Reshaping a minibinder for a sigma-70 family sigma factor

The starting design is a 63-residue minibinder with two helices, set against a sigma-70 family RNA polymerase sigma factor from Comamonadaceae. All structures and binding outcomes here are computed predictions, and none has been measured.

Target sequence: MARIDRIKKRLDNWALWKCRGDGGGLGFHTRNILAVDVWARGSYNGAMIPVFEQEAEETNQAVEWLKESRPQVFTTLQRIYLQDLGVNETARRYGVSKSTVCSHLEQADAAIDLWLQERTLEKERAQVKARAEAAALKRSFTT

Starting design: QDEDEDEDEDERRARLKKGYLYVRPALRLYAHYINDPKYGPLYRYYYDVTKKLEKKLKKLLSQ

The two are predicted to dock like this:
């Protein structure tokens, strides 16, 4: 079944951010990663690899929510995106069908998309409430 | 310059694995944008450079 393309992009960005965040200060310019030292004169600058940080943080909140609500789906995300296993290897290693792995990814897409929509609605409700409170305060001064 | 003398092999291998797992999502992300009308050439450049690094890391990790 089709994945949600904008969520696929978010999850790849999230995975990059997640992998960079903890030891991310290592970068591929540092001598700690031998291949980076060999390629230094090749103009590669791992510290300059772009990532959309605010988007990644938002996506991470959705993934953490998913961890609590659908832990098996969350685990599949970690295997596919953070451990870089393929669908076939995930299925083989953990004794599930390929269609189960694909179903988990589709469920993750839908759940993350829903979470993001609900976050947008919460922000809109807060704005409406803030406007109503400001208006009520204004009326109290005129009475 | 030889940089491996201050590291035991397990720590060196762990850093190489970490670098590989960093490179993989970067390649996946760039692939989404290599045909973008405005930023495609920049993402193509990052993709090509990062792909060469991936190949080097794979070789080092296979030893």
């Amino acid at each position: 079944m089709a994945r949600i393309d904008r969520i696929k992009k978010r999850l790849d960005n999230w995975a990059l951010w997640k992998c960079r965040g903890d030891g991310g200060g290592l970068g591929f310019h540092t001598r700690n990663i031998l291949a980076v030292d060999v390629w230094a004169r090749g103009s590669y600058n791992g510290a300059m690899i772009p990532v959309f940080e605010q988007e990644a943080e938002e996506t991470n909140q959705a993934v953490e929510w998913l961890k609590e609500s659908r832990p098996q789906v969350f685990t599949t995300l970690q295997r596919i995106y953070l451990q870089d296993l393929g669908v076939n290897e995930t299925a083989r290693r953990y004794g599930v069908s390929k269609s189960t792995v694909c179903s988990h990814l589709e469920q993750a897409d839908a759940a993350i998309d829903l979470w993001l929509q609900e976050r947008t609605l919460e922000k809109e409700r807060a704005q409406v409430k803030a406007r109503a409170e400001a208006a009520a305060l204004k009326r109290s001064f005129t009475t | 310059q030889d940089e491996d003398e201050d590291e035991d092999e397990d720590e060196r291998r762990a850093r190489l694995k970490k670098g590989y797992l960093y490179v993989r999502p970067a390649l996946r992300l760039y692939a989404h944008y290599i045909n973008d009308p405005k930023y495609g050439p920049l993402y193509r450049y990052y993709y090509d450079v990062t792909k060469k690094l991936e190949k080097k890391l794979k070789k080092l990790l296979s030893q």

The binder's first helix makes most of the contact. Its Y22, P25 and A26 gather around target L16, while its R24 and R28 form salt bridges with target D84, and R28 also pairs with target D12. Farther along, binder Y30 and Y33 meet a target loop at P50 and F52. From the second helix, L53 rests against target A35. Each round makes one replacement in the working design, the best binder so far.

What happens with K18L, at a first-helix lysine that only grazes target L26? The variant is less likely to bind, by the model. Leucine finds no lasting contact with the target, and the contacts alone do not explain the decline.

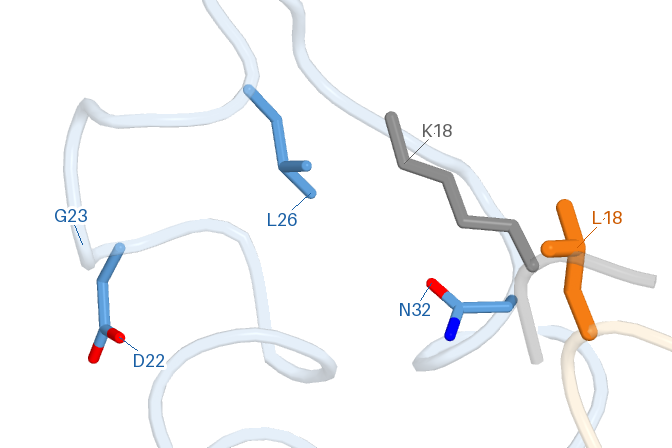
K18L near target D22, G23 and L26, with the old side chain gray, the new one orange and target residues blue. Each close-up shows one of several predicted models, with close polar atoms joined by dashes; the text goes by what most predictions agree on, which may be fewer bonds.

How does R28M fare, given that the arginine bridges target D12 and D84 and hydrogen-bonds to the backbone of target Y81? It is strongly disfavored by the calculation, and the binder can no longer be placed reliably. Methionine is long but uncharged, so it probably cannot satisfy this acidic site.

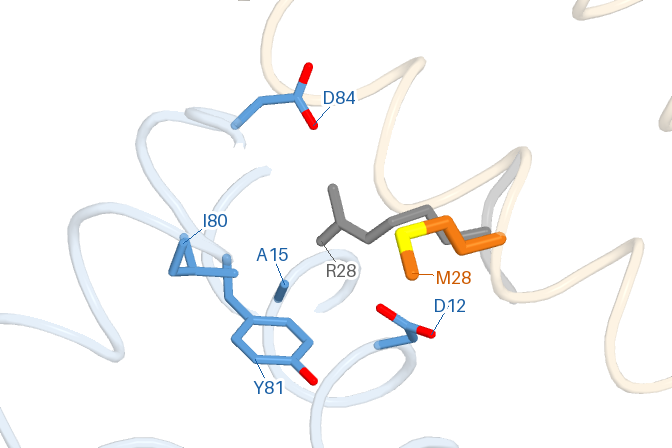
R28M laid onto the earlier design's pose, with target D12, Y81 and D84.

What comes of T50M, at a second-helix threonine with no consistent target contact? The calculation favors it, and it enters the working design. Methionine reaches target Y44 and I49, and the binder shifts, bringing its L29 against target D12 and letting its Y30 hydrogen-bond to the backbone of target P50. The longer nonpolar side chain seems to span a gap that threonine cannot.

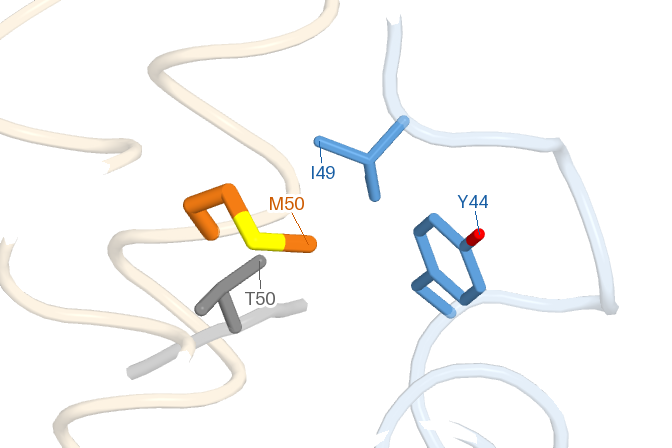
T50M beside target Y44 and I49.

What about H32F, where the first-helix histidine lies against target K9 and D12 and hydrogen-bonds to the latter? By the model, binding becomes less likely. Phenylalanine touches target K8 and K9, and binder Y22 loses contact with target I49. The missing hydrogen bond to target D12 is a plausible cause.

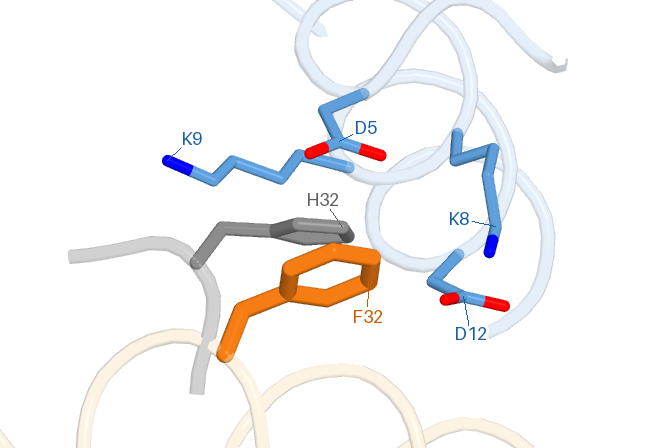
H32F with target K8, K9 and D12.

Binder A26 sits against target L16, so what does A26L do? It makes the design far less likely to bind, by the model, with no dependable placement on the target. There is probably too little room for leucine where the first helix lies so close.

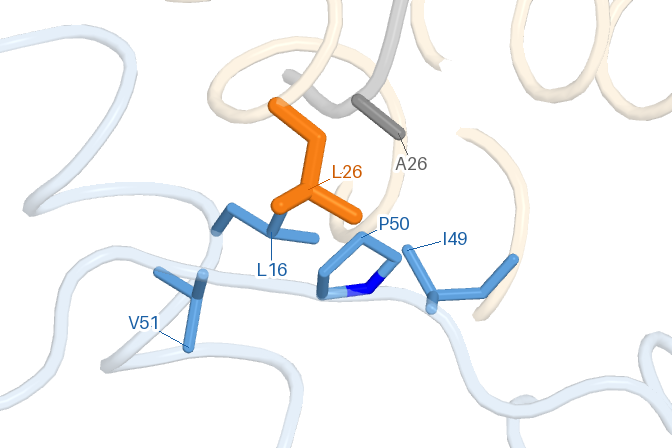
A26L laid onto the earlier design's pose, with target L16, I49, P50 and V51.

How does the design respond to G19I, at a first-helix glycine without a stable target partner? The calculation has no real preference, so glycine stays. Isoleucine meets target F28, but the binder moves and its Y22 leaves target I49. The gain and loss may cancel.

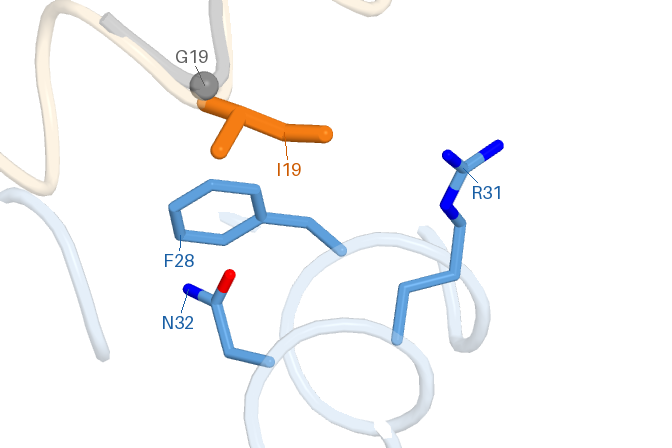
G19I near target F28, R31 and N32, with the old binder laid onto the new pose.

What follows from L29H, at a first-helix leucine touching target D12 and N13? The design is more likely to bind, by the model, and the replacement is kept alongside T50M. Histidine retains those neighbors and adds target L16 and F52. As the pose adjusts, binder P25 meets target C19 and binder Y39 meets target F52. A compact polar ring may suit this boundary between polar and oily surfaces.

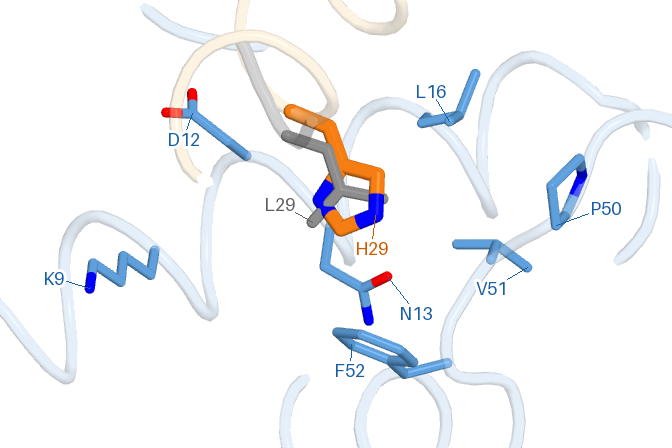
L29H among target D12, N13, L16 and F52.

What is the effect of R28Y, at the arginine linking target D12, D84 and the Y81 backbone? The calculation heavily disfavors it. Tyrosine still touches target D12 but forms no salt bridge, and in the shifted pose binder L21 loses target Q83 and binder Y30 loses target L16. A hydroxyl apparently cannot stand in for a positive charge.

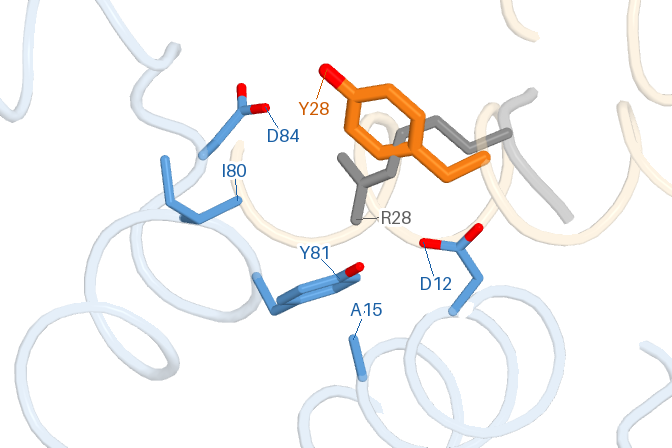
R28Y with target D12, Y81 and D84.

Binder L21 leans on target Q83 from the first helix, so how does L21I turn out? Binding is much less likely, by the model, and no trustworthy arrangement of the complex emerges. Isoleucine is the same size as leucine but branches next to the backbone, which may strain the helix or spoil its fit.

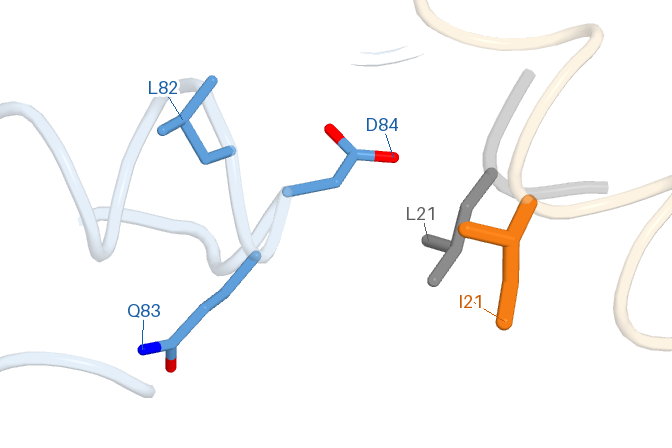
L21I beside target L82, Q83 and D84.

And L21R, replacing that same leucine against target Q83? It is about as likely to bind, by the model, and leucine remains. Arginine only brushes target C19, L82 and Q83, while binder Y22 loses target F28 and binder P25 loses target C19. Like leucine, arginine is unbranched near the backbone, which suggests that shape matters more here than oiliness.

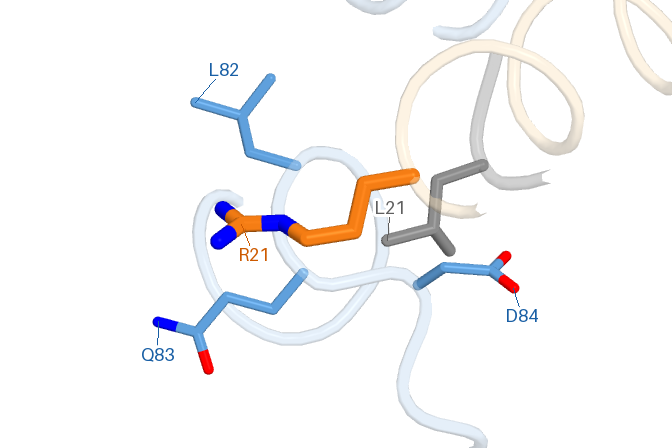
L21R beside target L82, Q83 and D84.

What does H29F bring, where histidine contacts target D12, N13, L16 and F52? It is sharply disfavored by the calculation, leaving the binder's position uncertain. The larger ring cannot hydrogen-bond and probably fits poorly beside the target's aspartate and asparagine.

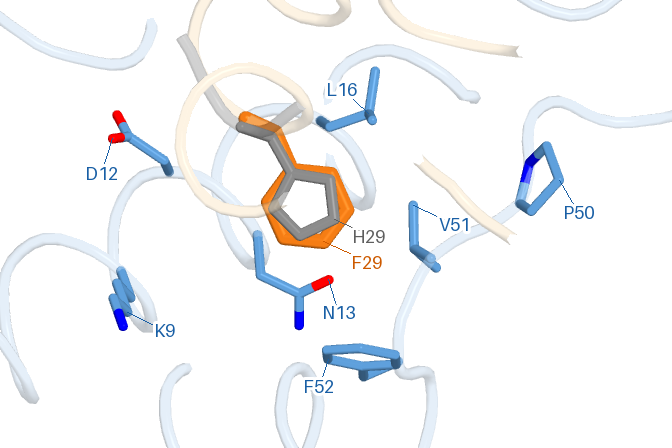
H29F among target D12, N13, L16 and F52.

What happens with L60A, near the end of the second helix, where leucine has no regular target contact? It is neither favored nor disfavored by the calculation, and is not kept. Alanine skims target V36. The binder shifts so that its R15 meets target A40 and R41, hydrogen-bonding to the A40 backbone, while its Y22 and P25 part from target F28 and C19, respectively. These changes may offset each other.

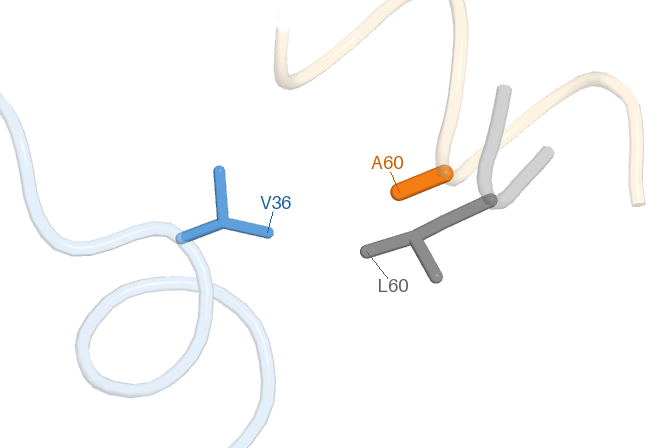
L60A near target V36.

How does H29N compare with the histidine nestled among target D12, N13, L16 and F52? By the model, it is far less likely to bind. Asparagine holds only target L16, and as the binder moves, its Y22 loses target F28 and its A26 and Y30 lose target L16. Polarity alone seems insufficient, since this smaller side chain fills less space than histidine or leucine.

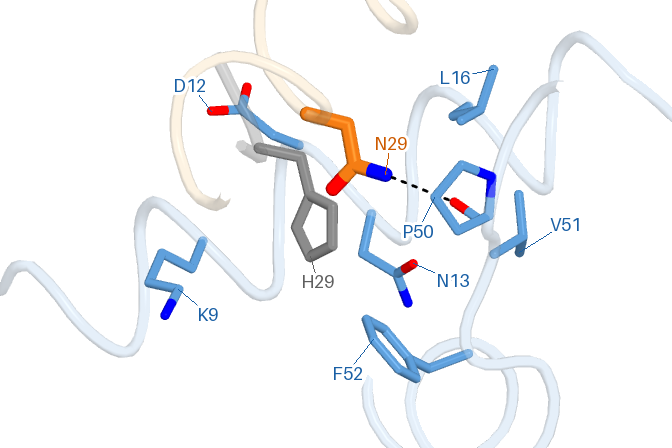
H29N among target D12, N13, L16 and F52.

What about Y33F, which takes the hydroxyl off a first-helix ring resting on target F52? The calculation disfavors it. The ring keeps its partner, but the pose changes and binder Y39 loses target F52. The hydroxyl may help position the neighboring side chains indirectly.

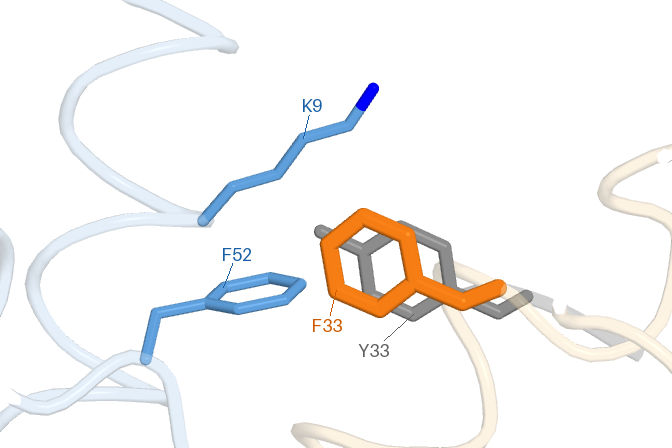
Y33F with target K9 and F52.

Binder Y22 spreads across target L16, C19, R20, F28 and I49, so what comes of Y22L? The replacement is favored by the calculation and joins T50M and L29H in the working design. Leucine keeps target C19, R20 and I49, gives up L16 and F28, and picks up L26, while a shift separates binder P25 from target C19. The smaller side chain may fit more comfortably, though the contacts do not settle the reason.

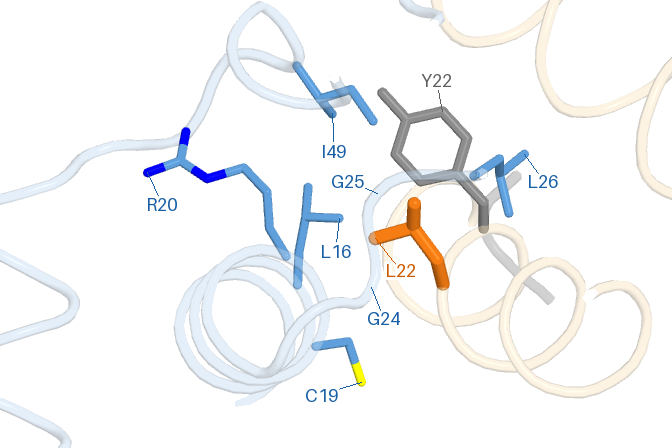
Y22L among target L16, C19, R20, L26 and I49.

How does R28W fare in place of the arginine that engages target D12, D84 and Y81? The design becomes much less likely to bind, by the model. The binder shifts, and tryptophan makes no sustained target contact. As with methionine and tyrosine, losing the salt bridges is the likely cause.

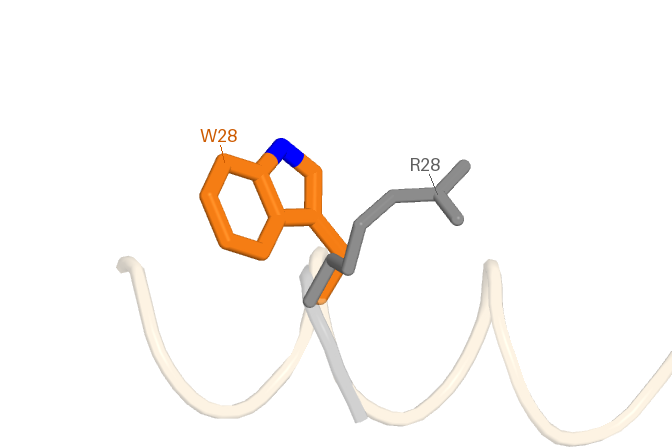
R28W with the old binder laid onto the new pose and no target residue near enough to draw.

What does Y45D do, at a second-helix tyrosine in glancing contact with target V38? The model finds binding about equally likely, so tyrosine stays. Aspartate has no firm target partner, binder V49 gains target V38, and binder H29 loses a hydrogen bond to target N13. Position 45 appears peripheral.

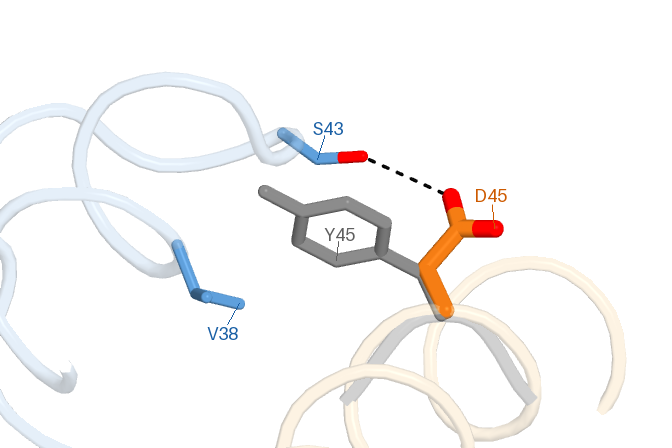
Y45D near target V38 and S43.

What results from R15F, at a first-helix arginine with no persistent target contact in the working design? The calculation favors neither version, and arginine is retained. Phenylalanine lies against the target's H29, N32 and I33, and binder P25 regains target C19. Extra contact at this edge seems to add little.

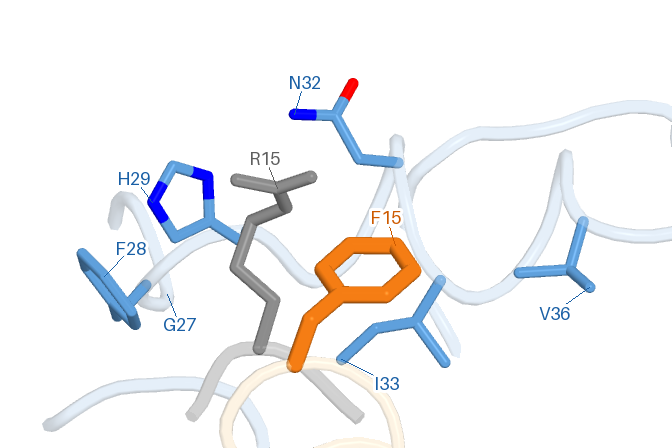
R15F beside the target's H29, N32 and I33.

Binder L53 now touches target L26, V36 and W39, so how does L53I turn out? The likelihood of binding is essentially unchanged, by the model, and leucine stays. Isoleucine meets target L34 instead, suggesting that this nonpolar region accepts more than one packing arrangement.

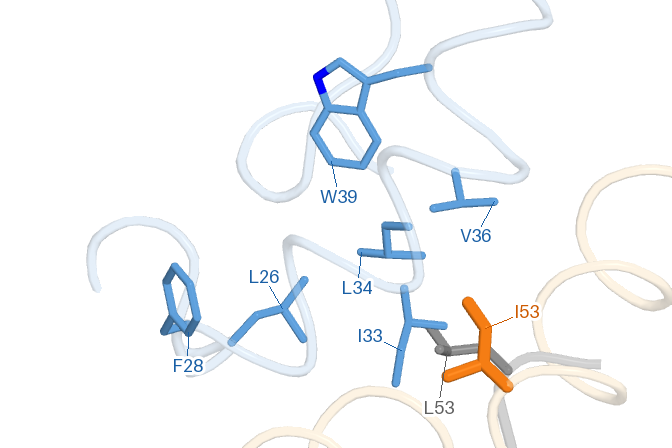
L53I among target L26, L34, V36 and W39.

The best design overall carries T50M, L29H and Y22L. By the model, it is far more likely to bind than the starting design, and its interface is predicted with confidence.

Final design: QDEDEDEDEDERRARLKKGYLLVRPALRHYAHYINDPKYGPLYRYYYDVMKKLEKKLKKLLSQ

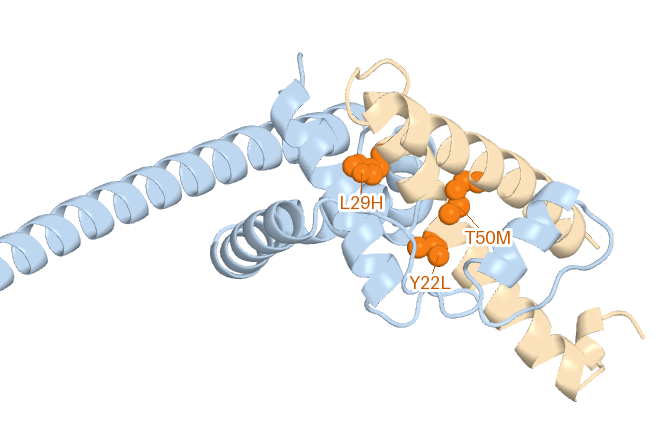
The whole final complex, with the target pale blue, the binder pale orange and the side chains from Y22L, L29H and T50M as orange spheres.

What, then, does this target want from a binder? The predictions favor a first helix with positive charge facing the target's aspartates: R28 between target D12 and D84, accompanied by R24 at D84. They favor histidine at binder positions 29 and 32, hydrogen-bonding to target N13 and D12, respectively. Around these, they prefer binder L21 against target Q83, L22 among target C19, R20, L26 and I49, a small A26 over target L16, and Y33 on target F52.

On the second helix, the predictions favor the nonpolar reach of M50 toward target I49. In the final model, binder Y39, Y43 and Y46 join first-helix Y30 around the target's P50 and F52 loop, while binder V49, L53 and L57 cover target L26, F28, V36 and W39, although most of these binder positions are not varied individually.

The calculation argues against trading binder R28 for an uncharged side chain, enlarging A26 to leucine, or placing isoleucine at 21, asparagine at 29, or phenylalanine at 29, 32 or 33. Adding oily side chains at binder positions 15, 18 and 19 brings no predicted gain, even where they make new contacts.